# Reading a minibinder's interface, edit by edit

The starting design is a 71-residue minibinder that lays a loop and its third helix across the strands and nearby loops of its target, an archaeal mannose-6-phosphate isomerase type II C-terminal domain-containing protein. All structures and binding changes here come from computation, not experiment.

Target: MKKKLKNYLMDQRPWGFEEILTKNEKTTVKILNIKPKKRNSLQTHKYRSEFWQILENNAKLTIGKKVIKAKPGDNFFIKKKEPHRIQALDKQVKILEISFGEFNEKDIERKEDDFGRV

Starting design: SDEAREEVEKLKDEILEGDEKAEKAAKKLREILAEYGLKLLPPKFKNPEHMPAYAHNLGVIAAHKIAEAEQ

Here is the predicted structure of the unmutated complex.
């Protein structure tokens, strides 16, 4: 009998994909994979904060009003309601994302989106 | 293996005992997860509640990865 994590999901996105490992089990843990030269939406969340750790390749991050060049091993904390976005450069970026608080897809407010989802 | 499963269960219990034990448990859990292909780096949390919560989720993920590999 194969038993996967209760909420495990490989979620395909126009910018890449994310692997949801846990969902609302004290935290939500995901691995985000952003395709070369793509970025996810600039977004905020009302009911969760987020921790990011860069795992593979350099990224350009937006957190609040700051634009940051980040490398593997760098850590960042995103407050509730703080705008944030990840942009891959020439290589696919892998990021560990941990959400503290309630994770709900309906708690996404997109400010900018390259894929027309605003 | 039985040994990996037992170690993960011990680490889950240690996480409940406090922040210092949660950080040590998280380190051991990252080492276990690396053996199963999930390579993470040490986090830097400012909120003391974040390390125990992170470590708890690592335990859940590690238990699953071990069980998956044994099927």
């Amino acid at each position: 009998m194969k038993k996967k994590l209760k909420n495990y999901l490989m979620d395909q996105r126009p910018w890449g994909f994310e692997e949801i490992l846990t969902k609302n089990e004290k935290t939500t843990v995901k691995i985000l994979n952003i395709k070369p030269k793509k970025r996810n939406s600039l977004q905020t969340h009302k009911y969760r904060s987020e921790f990011w750790q860069i795992l593979e390749n350099n990224a350009k991050l937006t957190i609040g009003k700051k634009v940051i060049k980040a490398k593997p091993g760098d850590n960042f904390f995103i407050k509730k309601k703080e705008p944030h976005r990840i942009q891959a450069l020439d290589k696919q970026v892998k990021i560990l994302e941990i959400s503290f608080g309630e994770f709900n897809e309906k708690d996404i407010e997109r400010k900018e989106d390259d894929f027309g989802r605003v | 293996s039985d040994e990996a499963r037992e170690e993960v269960e011990k680490l889950k219990d240690e996480i409940l005992e406090g922040d210092e034990k949660a950080e040590k448990a998280a380190k051991k859990l990252r080492e276990i997860l690396a053996e199963y292909g999930l390579k993470l780096l040490p986090p830097k949390f400012k909120n003391p509640e974040h390390m125990p919560a992170y470590a708890h989720n690592l335990g859940v993920i590690a238990a699953h990865k071990i069980a998956e590999a044994e099927q």

The binder's loop, from Leu40 to Phe45, rests against target Phe51, Gln53, Leu55 and Leu96 and makes backbone hydrogen bonds. Helix 3 runs from target Phe77 and Phe100, past Thr22 and Thr27, to Leu5. Each step edits the current lead, initially this design. Residues belong to the binder unless marked as the target's.

## Step 1

Q: What happens when Leu41 goes to Phe and Ala53 to Leu?

A: The variant is expected to be a stronger binder and becomes the current lead. In the loop, Phe41 keeps the backbone hydrogen bond to target Gln53 and also reaches target Leu55 and Pro72. On helix 3, Leu53 rests against target Lys26, Thr27 and Phe100, where alanine made little contact. Both probably bury more nonpolar surface. Lys65 also gains a salt bridge to target Glu19.

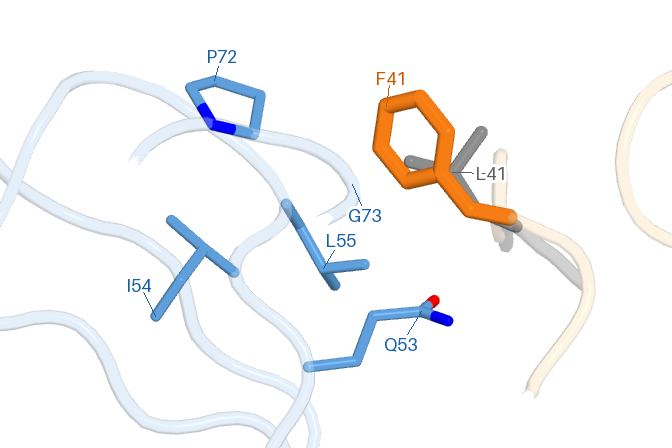
Leu41 to Phe near target Gln53, Leu55 and Pro72, with the old side chain gray, the new one orange and target residues blue. Throughout, dashed lines are the polar contacts of just the one model drawn; a bond that most other predictions lack is treated as absent in the text.

## Step 2

Q: How do Ile61 to Leu and His64 to Gln fare on helix 3?

A: A weaker binder is expected, so the current lead stays. Ile61 touches target Leu21, Thr22 and Val29, but leucine, branching farther from the backbone, keeps only Leu21. Gln64 stays beside target Leu5 without histidine's hydrogen bond to its backbone.

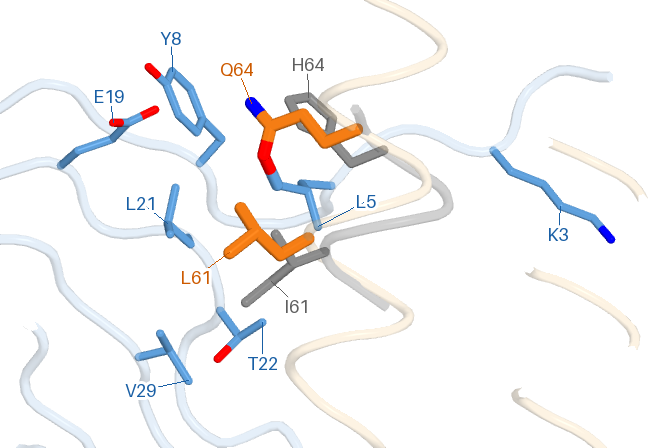
Ile61 to Leu and His64 to Gln near target Leu5, Leu21 and Val29.

## Step 3

Q: What about Ile15 to Ala in helix 1, with Ala63 to Arg in helix 3?

A: This design is expected to bind more strongly and takes over as the current lead. Neither position steadily touches the target, before or after, and Pro42 loses a backbone hydrogen bond to target Gln53. The contacts do not explain the gain.

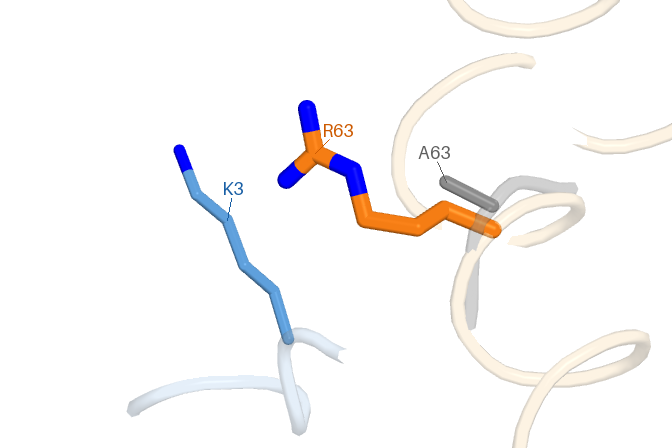
Ala63 to Arg, shown with target Lys3.

## Step 4

Q: What follows from His50 to Val, Leu53 to Asp and His64 to Val?

A: Expect a much weaker binder. Val50 loses histidine's contacts with target Phe77 and Phe100, and Asp53 loses all of leucine's. Val64 trades target Leu5 for Tyr8 and Leu21 as the binder shifts. Short or charged side chains probably cover the aromatic patch poorly.

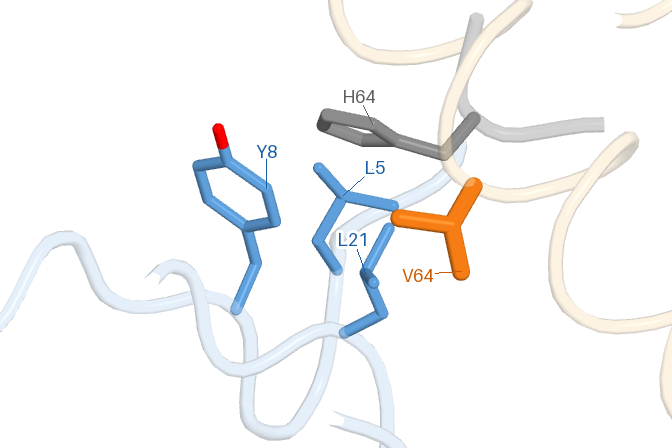
His64 to Val near target Leu5, Tyr8 and Leu21.

## Step 5

Q: How does His56 to Tyr combine with Ile61 to Leu?

A: The pair is expected to weaken binding. Tyr56 leans on target Lys26 just as histidine does, while Leu61 again loses target Val29, making it the likelier culprit.

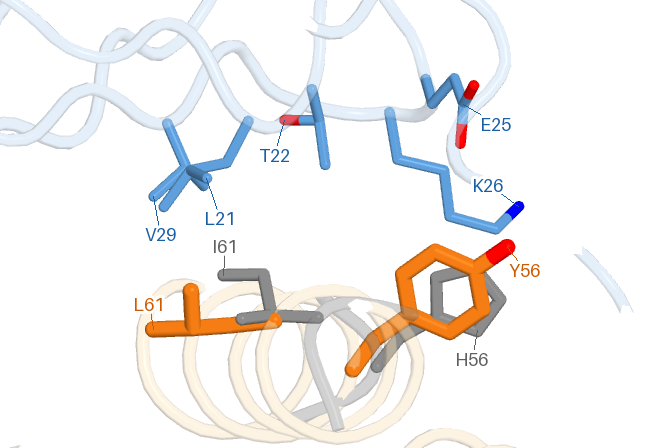
His56 to Tyr and Ile61 to Leu near target Leu21, Lys26 and Val29.

## Step 6

Q: What comes of Pro43 to Ala and Asn57 to Ser?

A: Expected binding is about the same, and the current lead stays. Ala43 still meets target Phe51. Ser57 keeps asparagine's hydrogen bond to target Thr27 but drops those to target Thr22 and the Glu25 backbone. New backbone bonds from Pro42 to target Gln53 and Asn75 may compensate.

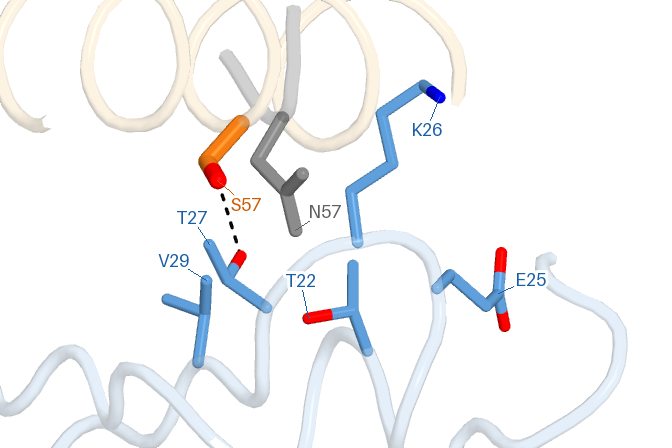
Asn57 to Ser near target Thr22, Glu25 and Thr27.

## Step 7

Q: What do Pro42 to Val and His64 to Met do?

A: They are expected to make a far weaker binder. Val42, like proline, only grazes target Gln53 and Asn75, and Met64 still touches target Leu5. The contacts leave this unexplained, though proline may help shape the loop.

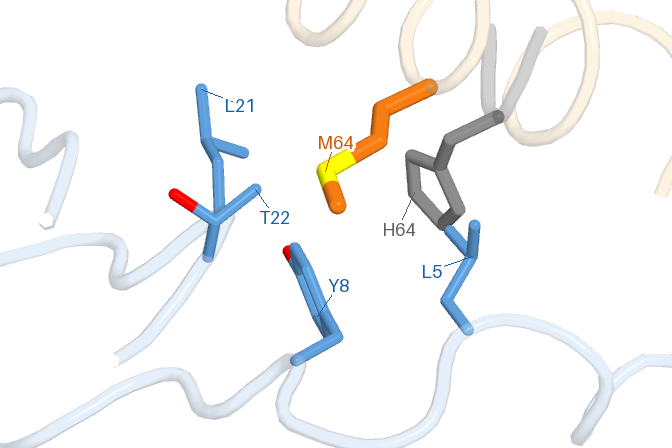
His64 to Met near target Leu5, Tyr8 and Leu21.

## Step 8

Q: How do Ile61 to Leu and His64 to Gln fare now that the current lead carries Ala15 and Arg63?

A: Here the expected binding is much weaker. Gln64 adds target Tyr8, but Leu61 loses target Val29, and Asn57 loses its bond to the target's Glu25 backbone. The recurring gap suggests that isoleucine's shape suits this spot.

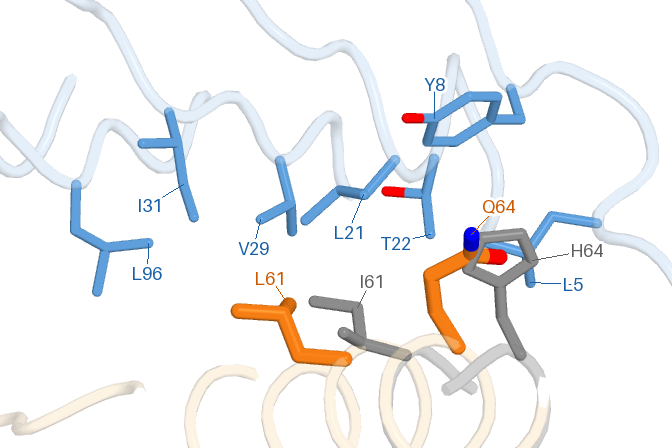
Ile61 to Leu and His64 to Gln near target Leu5, Tyr8, Leu21 and Val29.

## Step 9

Q: And Pro43 to Ser with Leu53 to Val?

A: The result is expected to be a weaker binder. Ser43 keeps target Phe51 and adds a hydrogen bond to target Gln53, while Asn57 loses its bond to target Thr22. Val53 retains leucine's neighbours but, being shorter, may cover them less fully.

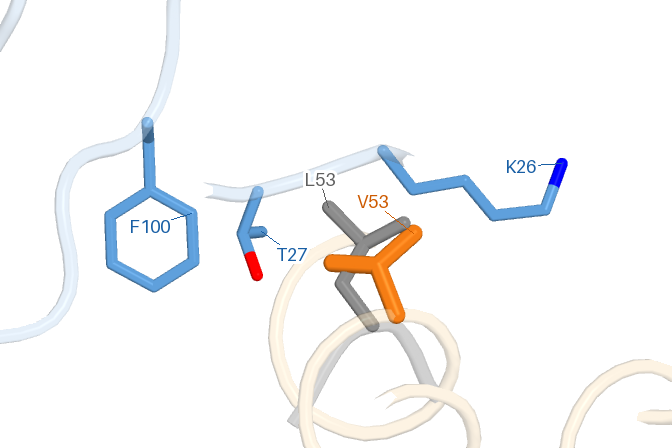
Leu53 to Val near target Lys26, Thr27 and Phe100.

## Step 10

Q: Where do Phe41 to Ser and Arg63 to Gln take the design?

A: Toward much weaker expected binding. Ser41 preserves the backbone bond to target Gln53 but gives up all the ring's packing, the probable main cost. Gln63 touches target Lys3, and Lys12 comes near that same lysine, which may repel it.

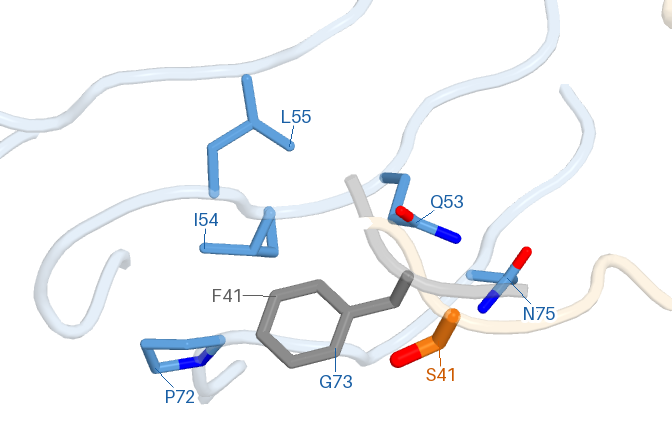
Phe41 to Ser near target Gln53, Leu55, Pro72 and Gly73.

## Step 11

Q: What is the effect of Phe41 to Leu, Leu53 to Glu and Asn57 to Ser?

A: This trio is expected to bind more weakly. Leu41 no longer reaches target Leu55 or Pro72. Glu53 loses target Lys26 and puts a charge beside target Phe100, probably a poor match. Ser57 bonds to target Thr27 and touches target Ile98.

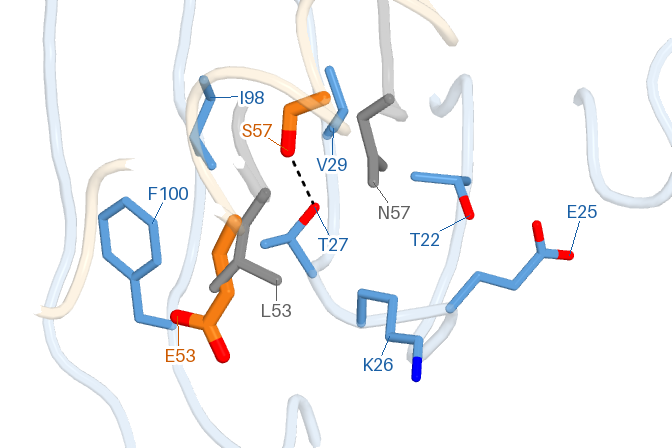
Leu53 to Glu and Asn57 to Ser near target Lys26, Thr27, Ile98 and Phe100.

## Step 12

Q: What happens with Leu40 to Phe, Pro48 to Lys and Asn57 to Ser?

A: A stronger binder is expected, and it becomes the current lead. Leu40 touches only target Leu55, whereas Phe40 spans target Ile31, Leu55 and Leu96. Position 48 makes no steady contact either way, and Ser57 keeps just the bond to target Thr27. The ring on that hydrophobic patch plausibly drives the gain, though it is not tested alone.

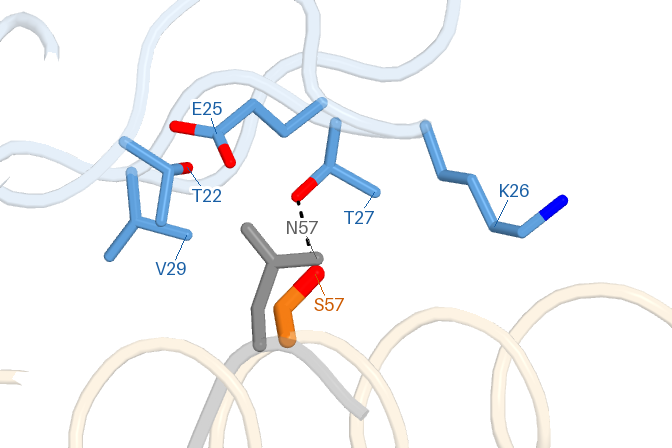
Asn57 to Ser near target Thr22, Glu25 and Thr27.

## Step 13

Q: How does the design respond to Phe40 to Ile and His50 to Glu?

A: It is expected to be a far weaker binder. Ile40 holds only target Leu96, and Glu50 keeps target Phe77 but loses Phe100. Both edits remove a ring from a nonpolar surface, and the Lys65 salt bridge also disappears.

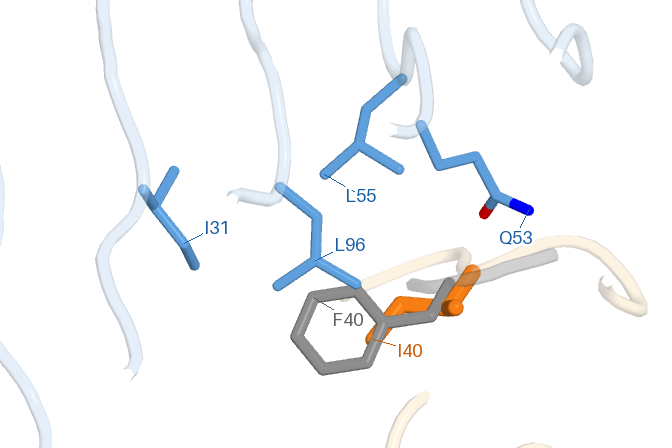
Phe40 to Ile near target Ile31, Leu55 and Leu96.

## Step 14

Q: What about Leu53 to Asn with Ser57 to Thr?

A: Expected binding falls sharply. Thr57 keeps the bond to target Thr27 and adds contact with target Val29. Asn53 loses target Lys26, and its polar amide probably suits target Phe100 less well than leucine does.

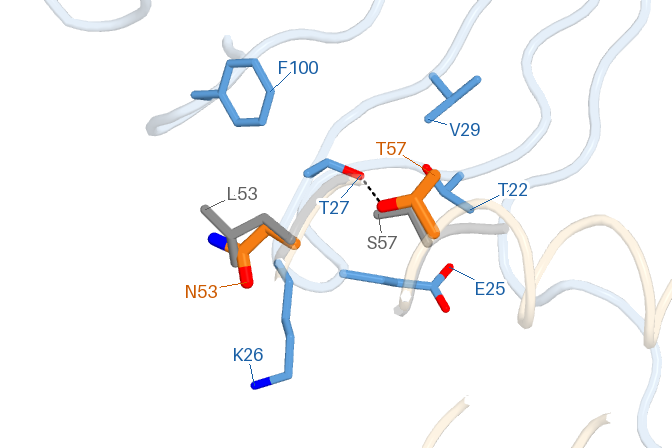
Leu53 to Asn and Ser57 to Thr near target Lys26, Thr27, Val29 and Phe100.

## Step 15

Q: What results from Leu16 to Ile and Phe41 to Asn?

A: The variant is expected to bind much more weakly. In helix 1, Ile16 makes firmer contact with target Lys26. Asn41 gains hydrogen bonds to target Gly73 and Asn75 but loses target Leu55 and Pro72, and the binder shifts. Polar bonds seem a poor exchange for the ring.

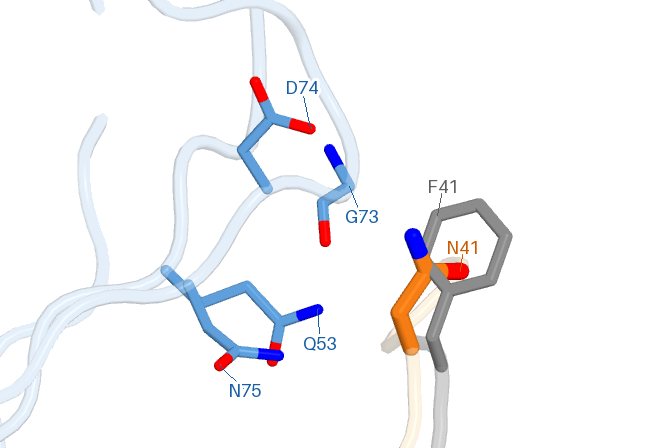
Phe41 to Asn near target Gln53, Gly73 and Asn75, with the old binder overlaid on the new pose.

## Step 16

Q: How do His50 to Phe, Val60 to Ser and Glu68 to Gln work together?

A: They are expected to give a weaker binder. Phe50 keeps target Phe77 and Phe100, and position 68 has little contact in either form. Ser60 only brushes target Thr22, where valine sat snugly, which may account for the loss.

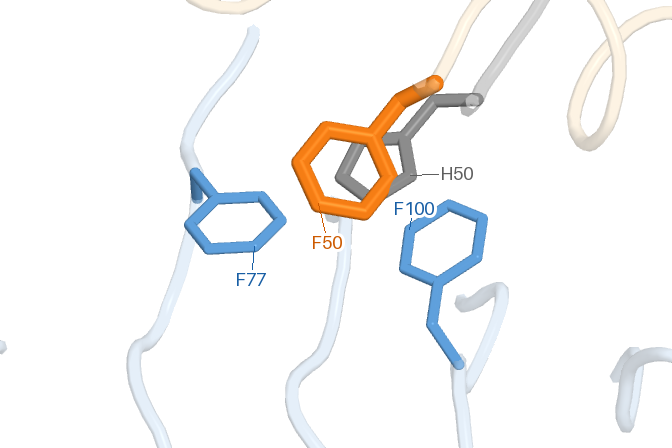
His50 to Phe near target Phe77 and Phe100.

## Step 17

Q: What do Pro52 to Leu, His56 to Phe and Ser57 to Lys bring?

A: A much weaker binder is expected, and the model cannot place it reliably, so its contacts are unknown. Previously, Pro52 had no steady partner, His56 met target Lys26 and Ser57 bonded to target Thr27. A long, charged lysine might not fit serine's site.

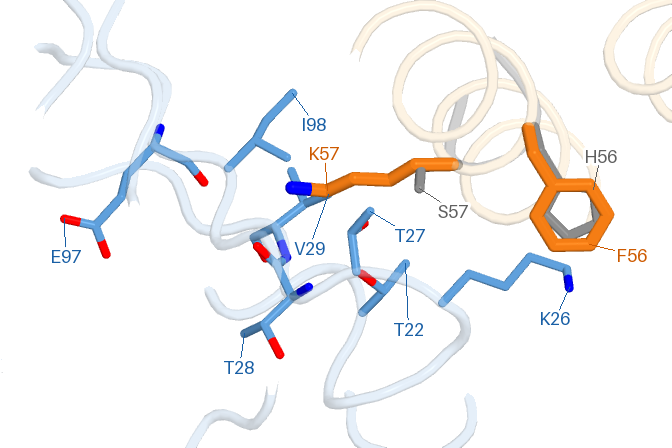
His56 to Phe and Ser57 to Lys near target Thr22, Lys26 and Thr27, with the variant overlaid on the earlier pose.

## Step 18

Q: What follows from Phe45 to Tyr and Glu68 to Pro?

A: Binding is expected to be far weaker. Tyr45 keeps the loop's contact with target Phe51, and Pro68 gives up only a faint touch on target Lys3. These contacts explain little, but proline could disrupt the end of helix 3.

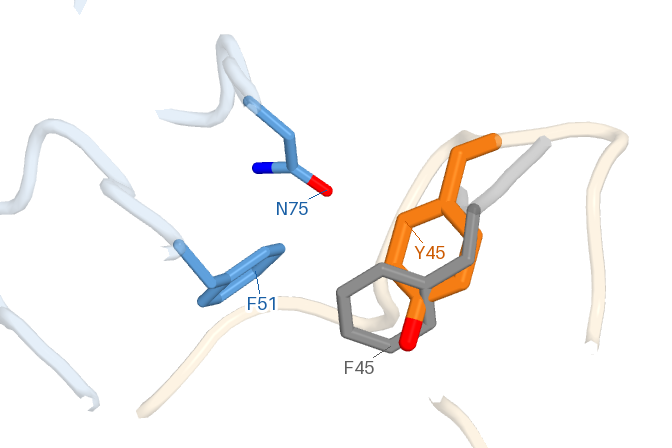
Phe45 to Tyr near target Phe51 and Asn75, with the old binder overlaid on the new pose.

## Step 19

Q: What happens with Phe41 to Pro, Pro43 to Val and Ser57 to Gln?

A: Together they are expected to make a much weaker binder. Pro41, which has no backbone NH, loses the hydrogen bond to target Gln53, along with contact with target Pro72 and Gly73. Val43 keeps target Phe51, and Gln57 bonds to target Thr22 instead of Thr27. The binder shifts, and Phe40 leaves target Ile31 and Leu55.

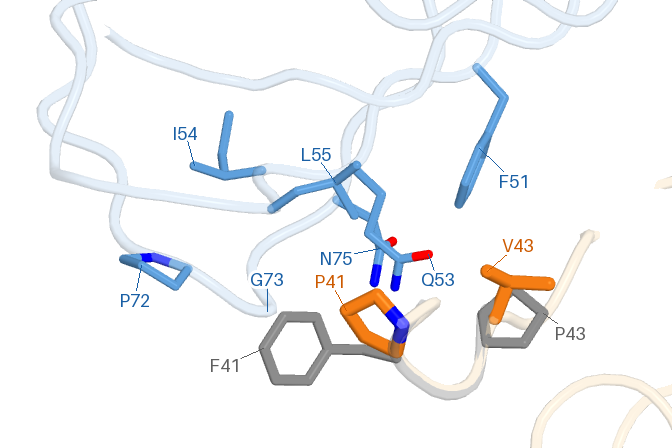
Phe41 to Pro and Pro43 to Val near target Phe51, Gln53, Leu55 and Pro72.

## The final design

The best design comes from step 12 and carries the edits of steps 1, 3 and 12. Its interface is confidently modelled, and it is expected to be a much stronger binder than the start.

Final design: SDEAREEVEKLKDEALEGDEKAEKAAKKLREILAEYGLKFFPPKFKNKEHMPLYAHSLGVIARHKIAEAEQ

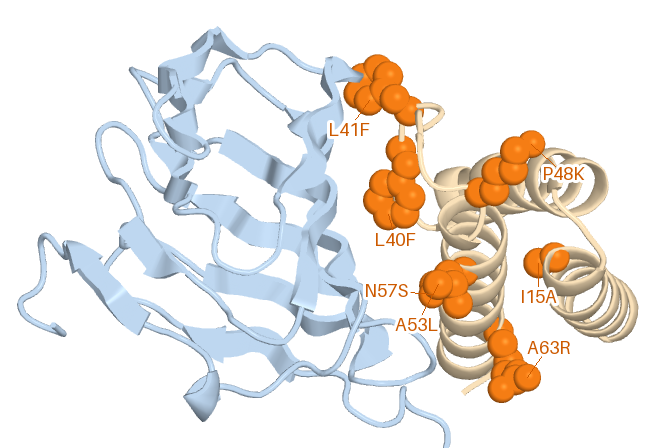
The final complex, with the target pale blue, the binder pale orange and side chains that differ from the start as orange spheres.

## What this target wants

In the binder's loop, the predictions favor aromatic rings: Phe40 over target Ile31, Leu55 and Leu96, and Phe41 against target Leu55 and Pro72, with its backbone bonded to target Gln53. Pro43 and Phe45 cover target Phe51.

On helix 3, they favor a ring such as His50 by target Phe77 and Phe100, nonpolar Leu53 beside target Phe100, and a compact hydrogen-bonding residue, Ser or Asn, at 57 for target Thr27. Val60 and Ile61 cover target Thr22, Leu21 and Val29, His64 meets target Leu5, and Lys65 pairs with target Glu19.

The predictions disfavor smaller or polar replacements at 40, 41 and 53, leucine at 61, long side chains at 57, and proline at 41 or 68. Because every step combines edits, these preferences for single positions remain inferences.